# Substitutions in a minibinder against a Pseudomonadota antitoxin

The binder covers two regions of an antitoxin from Pseudomonadota: a patch of strands and loops bearing valine and methionine, and a helical stretch rich in leucine and edged with glutamates. The starting design has 68 residues and four helices.

Target sequence: MDVVNYSDARQKLKEMMDRVVADMTQIVITRQKADAVVMMSLAEWNSILETLHLLSSPTNAERLISAMAELEAGEGVEHELMDDDELVGA

Starting binder: SESPFEMAERFVDENPDISADDLVARVERAGGERIQRLRQMFRQFHEVGVISDRQFKTILILLLALAQ

Here is the predicted structure of the unmutated complex.
Amino acid sequence: MDVVNYSDARQKLKEMMDRVVADMTQIVITRQKADAVVMMSLAEWNSILETLHLLSSPTNAERLISAMAELEAGEGVEHELMDDDELVGA
Amino acid sequence: SESPFEMAERFVDENPDISADDLVARVERAGGERIQRLRQMFRQFHEVGVISDRQFKTILILLLALAQ
């Protein structure tokens, strides 16, 4: 990830634009006393938006809930070192 | 109603022990080419300090959901 200050960005704007388009990469532009900005190709931005839009459907909201449940189960409760065989006797 | 982003944020807040490295590994195993490019981009944003640990974990959970 390239980080470039405002002065350099102003002098190299075309080169930076060509690079983000050609390489599908991003450049962070820093400014004094202002928030940094991210430069990326419009094509990459539209691809990100299309991908995130998939989460707007009810089906994909269920996928999110399932992923979170799997994370909780997959981590296990390492503080509870309980063998499943020990639970069968009940 | 709570958006997917808000749900993932709340999950991160409720599960502070979930590591970003574990989430990265899970996305690496599950995601196709498009998901992997997004993972790499957001990891780089995190490394340069543009997004926080909380934001990075939130994004990784969303990517994992999309990979499934």

All structures and binding outcomes here are computer predictions, not measurements. Each candidate is made from the template, the best design so far, and compared with it. Residues belong to the binder unless assigned to the target.

## L62Y and Q68R

L62 in helix 4 rests against target L55 and L64, while the terminal Q68 grazes target R63, A67 and E70. With both substituted, the binder's predicted hold is far looser. No reliable pose emerges, so the new contacts are unknown, though tyrosine may be too bulky or polar for a site between leucines.

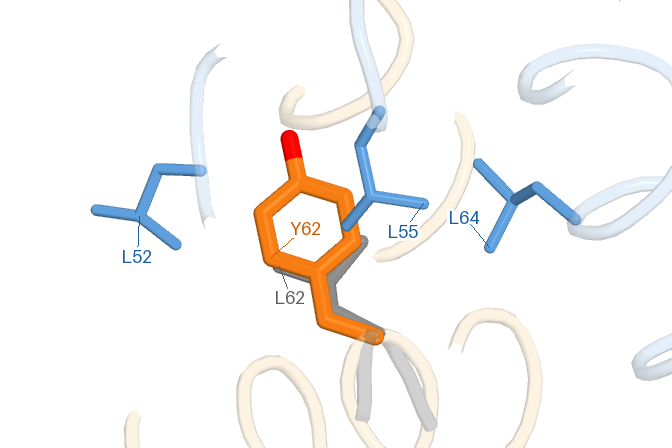
L62Y beside target L52, L55 and L64, with the old side chain gray, the new one orange and target residues blue. The close-ups each come from a single predicted structure, whose polar contacts are dashed; the discussion ignores those that don't recur across predictions.

## A8L, I18K and R34K

A8 in helix 1 brushes target M68, loop residue I18 meets target E75, and R34 in helix 3 hydrogen-bonds to target T51. Predicted affinity decreases following these substitutions. The complex cannot be modelled with confidence, leaving the cause unresolved.

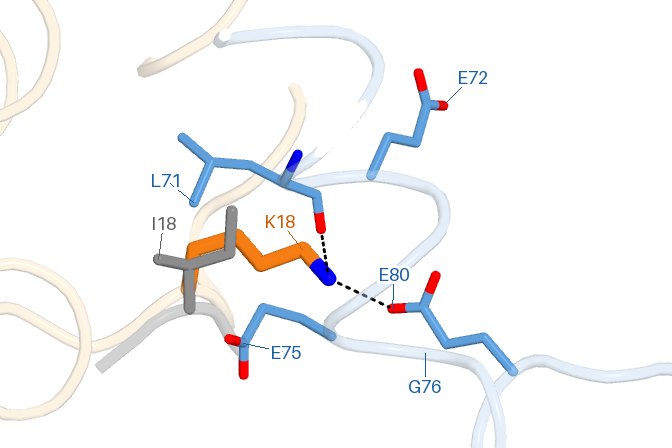
I18K with target L71, E72, E75, G76 and E80.

## I18F and V48T

I18 lies against target E75, and V48 in helix 3 against target M1 and V3. This candidate is expected to bind more weakly than the template. F18 additionally reaches target L71, while T48 exchanges its partners for target V28. A hydroxyl may be poorly accommodated on that nonpolar patch, but either substitution could be responsible.

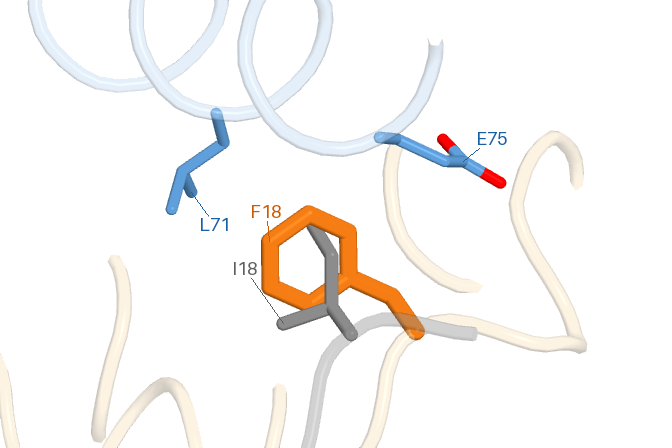
I18F with target L71 and E75.

## M41L and F45L

In helix 3, M41 contacts target Q26 and I48, and F45 covers target M1, Q26 and V38. Leucine at both positions loosens the modelled hold. L41 loses target I48 and L45 loses target Q26, suggesting that these sites need reach as well as hydrophobicity.

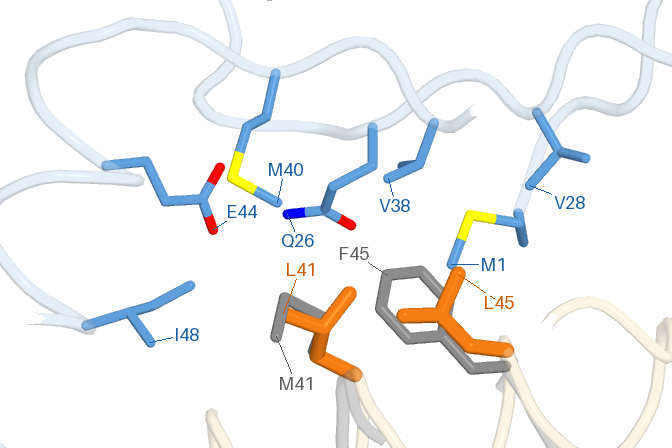
F45L and M41L with target M1, Q26, V38, I48 and neighbouring residues.

## V48H

V48 sits against target M1 and V3. With histidine here, computed affinity increases, and the candidate becomes the template. H48 lies against target V3 and V28, while L38 loses contact with target T51. The flat ring may span the strand valines while leaving its nitrogens accessible to water. Reaching target V28 seems insufficient by itself, since T48 also does so.

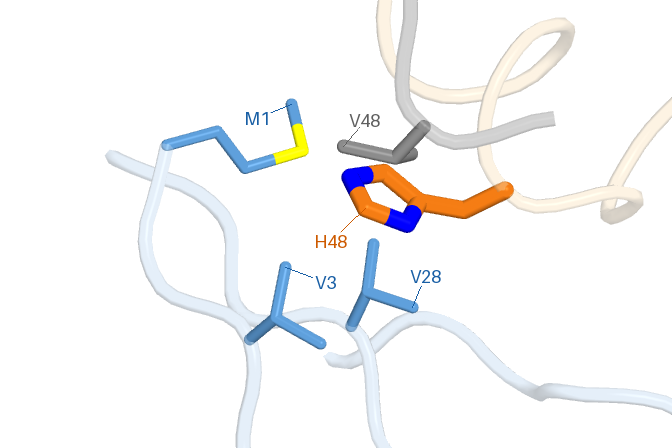
V48H with target M1, V3 and V28.

## F11Y and L63F

F11 in helix 1 nestles among target M68, L71 and E72, whereas L63 in helix 4 has no lasting partner. The variant is predicted to bind much more weakly than the template. Y11 hydrogen-bonds to the backbone of target M68 and E72, F63 grazes target L52, and A65 gains target R63. Burying the hydroxyl may cost more than its bonds repay, although F63 could also contribute.

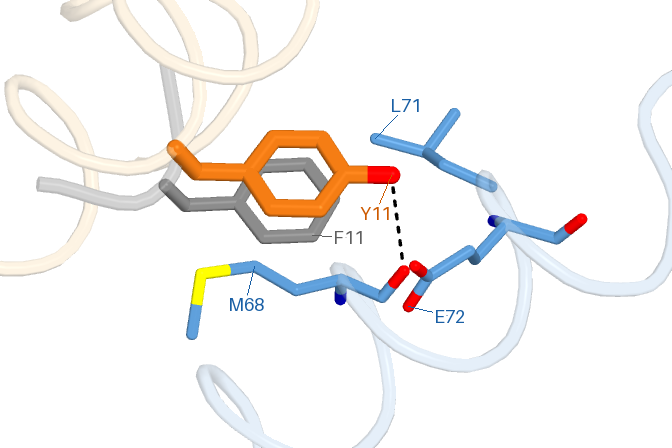
F11Y with target M68, L71 and E72.

## F11W, R26Q and R37V

F11 contacts target M68, L71 and E72, R26 in helix 2 leans on target L71, and R37 in helix 3 makes no persistent contact. Modelled affinity falls relative to the template. W11 and Q26 keep those partners, and W11 adds a hydrogen bond to target E72, but R34 loses one to the backbone of target S47. The larger ring may fit less well, though its effect is not isolated.

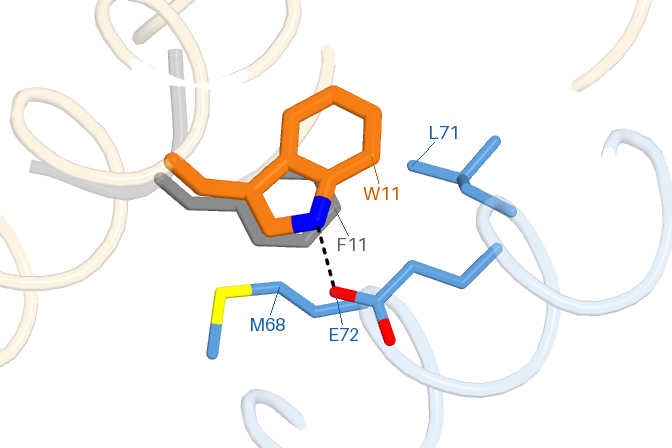
F11W with target M68, L71 and E72.

## R26K and L38M

R26 touches target L71, and L38 in helix 3 touches target I48. The predicted hold becomes tighter, and both substitutions enter the template. K26 retains target L71, while M38 shifts to target T51 and L52. Flexible methionine may follow this helical surface better, though lysine may share the credit. R34 again loses its bond to the backbone of target S47, so that bond appears dispensable.

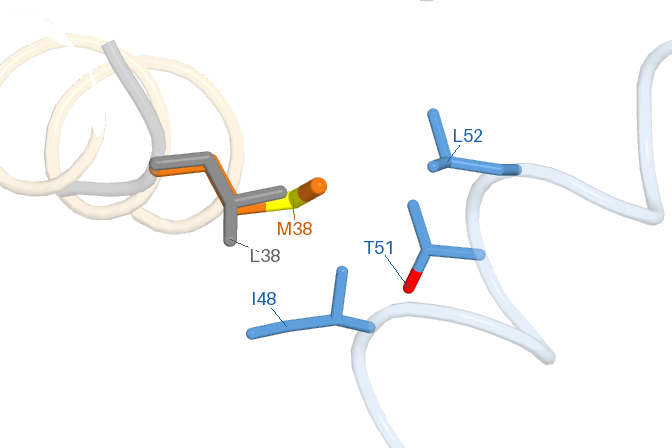
L38M with target I48, T51 and L52.

## K26V, M38Y and Q68H

K26 meets target L71, M38 meets target T51 and L52, and Q68 skims target R63, A67 and E70. Computed affinity drops sharply. V26 keeps its partner, Y38 trades target L52 for I48, and H68 settles against target R63 and A67 and hydrogen-bonds to target E70. L64 also gains target A67. The added contacts do not explain the decline; a rigid ring at position 38 is one possible cause.

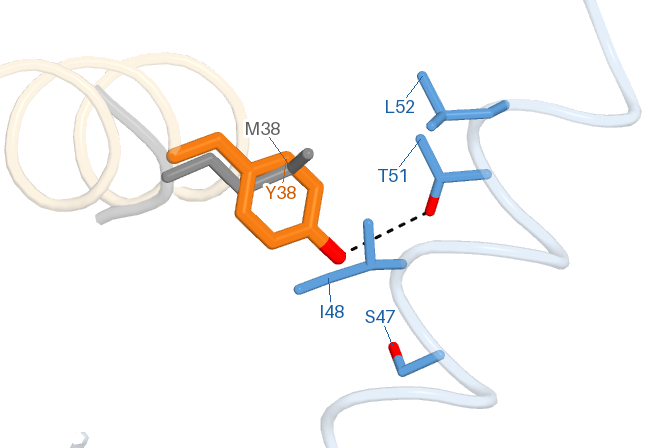
M38Y with target S47, I48, T51 and L52.

## F11T and R37S

F11 spans target M68, L71 and E72, and R37 now lightly touches target M24. Weaker binding than the template's is expected. T11 reaches only target M68 and S37 has no stable partner, although R34 regains its bond to the backbone of target S47. Together with the tyrosine and tryptophan candidates, this suggests a site suited to phenylalanine's size and lack of polarity.

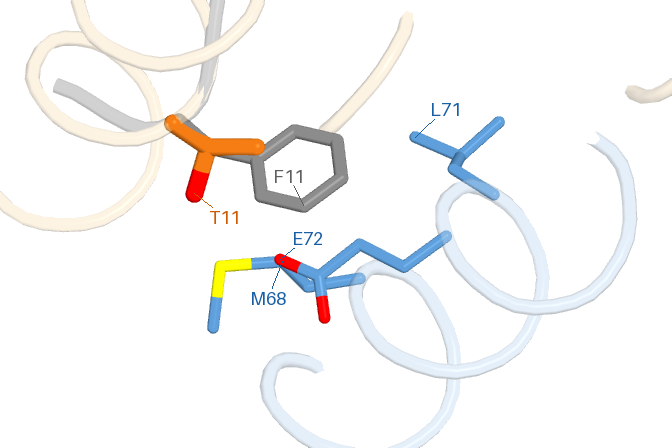
F11T with target M68, L71 and E72.

## N15H

Loop residue N15 makes marginal contact with target E72. Histidine leaves the modelled hold neither appreciably tighter nor looser, and the template is unchanged. H15 rests against target E72 and hydrogen-bonds to it, perhaps merely replacing bonds to water.

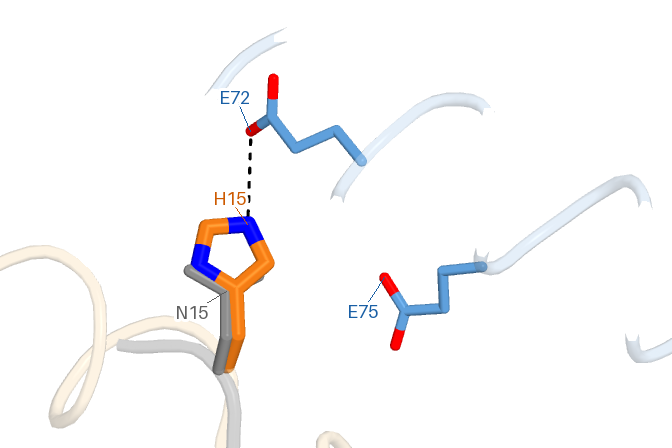
N15H with target E72 and E75.

## M7Q, N15H and Q36N

M7 in helix 1 contacts target L64, I65 and M68, N15 brushes target E72, and Q36 in helix 3 has no regular partner. Predicted affinity rises, and all three substitutions are carried forward. Q7 keeps only target L64, H15 hydrogen-bonds to target E72, and N36 remains unengaged. Elsewhere, R34 bonds to the backbone of target S47, and A65 gains target L55 and R63. Since N15H alone is neutral, the gain probably requires M7Q or Q36N, perhaps through a small reseating of the helices.

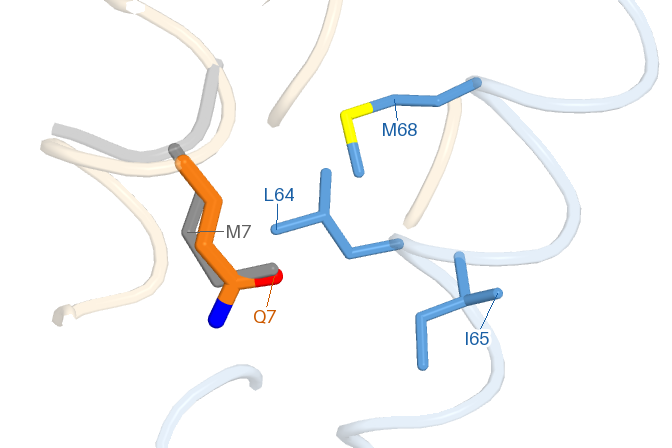
M7Q with target L64, I65 and M68.

## F45Y and L63M

F45 is surrounded by target M1, Q26, V38 and M40, while L63 just reaches target L52. This candidate is expected to bind far more weakly than the template. Y45 loses target M40 and M63 disengages. V50, A65 and L66 also lose interactions with target V38, L55 and R63, respectively. The added hydroxyl may displace the ring from a largely nonpolar site.

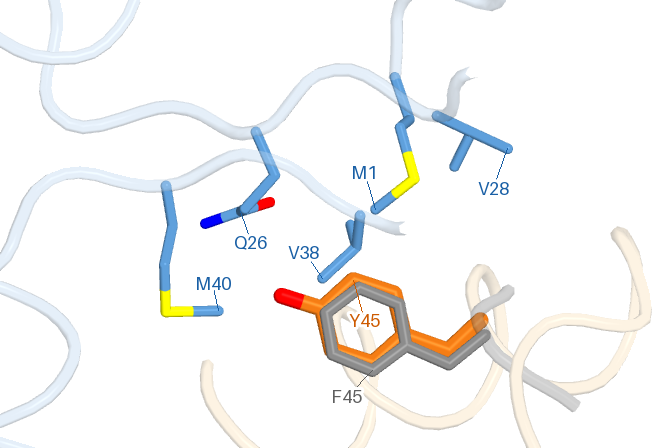
F45Y with target M1, Q26, V28, V38 and M40.

## R10M, F42Q and Q44R

R10 in helix 1 lacks a consistent contact; in helix 3, F42 touches target I48 and Q44 touches target M1. The substitutions greatly loosen the predicted hold. R44 retains its partner, but neither M10 nor Q42 engages the target, and R34, A65 and L66 lose interactions. Removing the ring at position 42 may unsettle the surrounding interface.

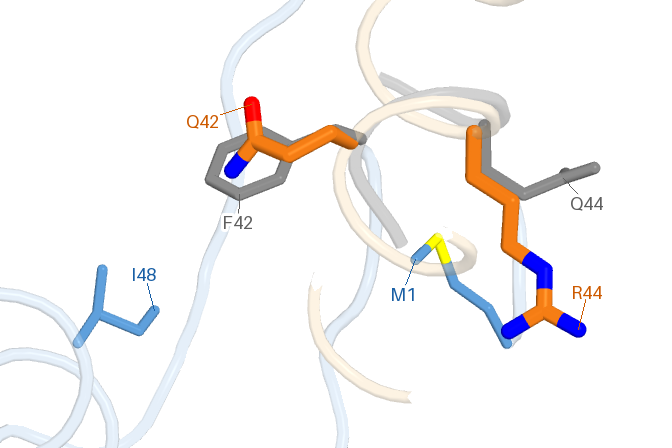
Q44R and F42Q with target M1 and I48.

## Q68F

In the current template, Q68 hydrogen-bonds to target E70 and, through its backbone, to target R63. Computed affinity decreases with phenylalanine. F68 keeps the backbone bond and lies across target R63, S66, A67 and E70, but loses the bond to the glutamate. Broader contact apparently cannot replace polar complementarity on this charged surface.

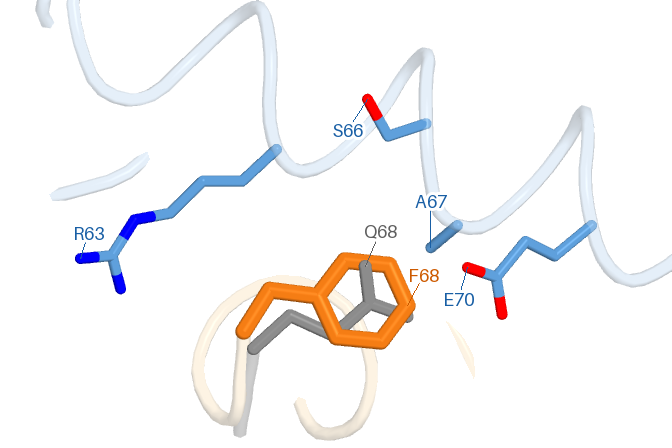
Q68F with target R63, S66, A67 and E70.

## F42M and Q44I

F42 adjoins target I48, and Q44 adjoins target M1. Much weaker binding than the template's is predicted. I44 preserves its contact, whereas M42 has no lasting one, and A65 and L66 again lose interactions. Nonpolar methionine and polar glutamine give a similar picture, pointing to a need for the ring, although position 44 changes in both candidates.

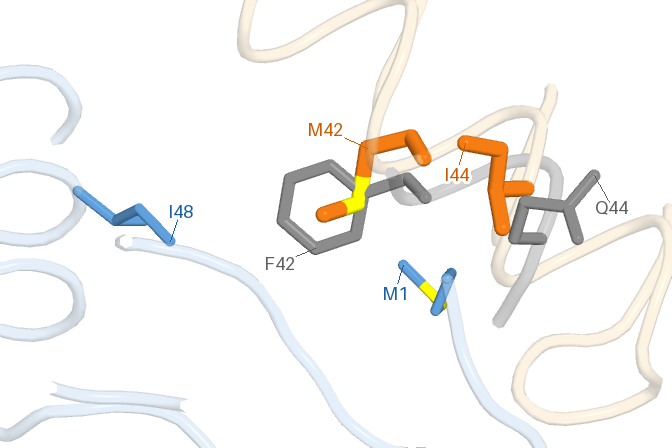
Q44I and F42M with target M1 and I48.

## H48L and I59L

H48 covers target V3 and V28, while I59 in helix 4 has no sustained contact. With leucine at both, the modelled hold is looser. L48 adds target M1 and L59 remains unengaged, but A65 loses target L55 and the L66 backbone loses its bond to target R63. Shape may matter more than hydrophobicity at position 48, or L59 may disturb helix 4.

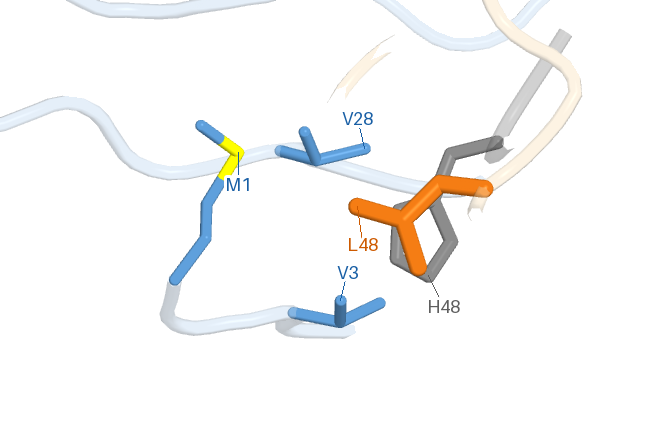
H48L with target M1, V3 and V28.

## The design carrying M7Q, N15H, R26K, Q36N, L38M and V48H

The best design overall combines these six substitutions. It is predicted to bind far better than the starting design, with a confidently modelled interface.

Final binder: SESPFEQAERFVDEHPDISADDLVAKVERAGGERINRMRQMFRQFHEHGVISDRQFKTILILLLALAQ

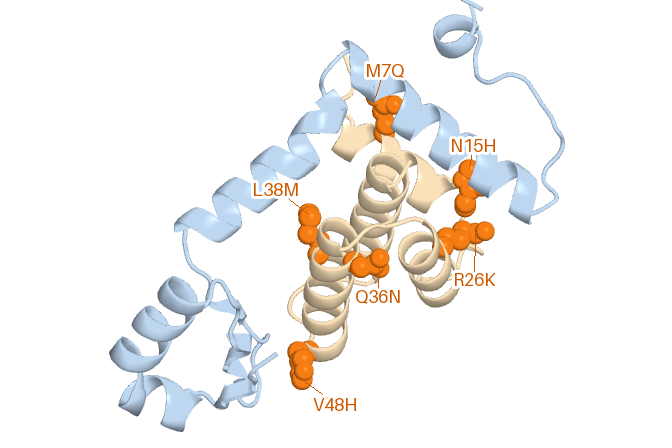
The final complex, with the target pale blue, the binder pale orange and side chains that differ from the start as orange spheres.

## What the predictions favor

Along the target's helices, the predictions favor close-fitting nonpolar side chains: F11 against target M68 and L71, M38 against target T51 and L52, F42 against target I48, and L62, A65 and L66 around target L55. On the strand patch, they favor a long side chain at position 41, phenylalanine at 45 and histidine at 48, the only gain traced to a single substitution. At the terminus, they favor glutamine over phenylalanine beside target E70.

The predictions disfavor tyrosine at positions 11, 38, 45 and 62, and every tested replacement of F11, F42 or F45, although these inferences all come from combined substitutions. Additional contacts or hydrogen bonds do not reliably improve predicted binding; preserving the fit of the central nonpolar side chains appears to matter more.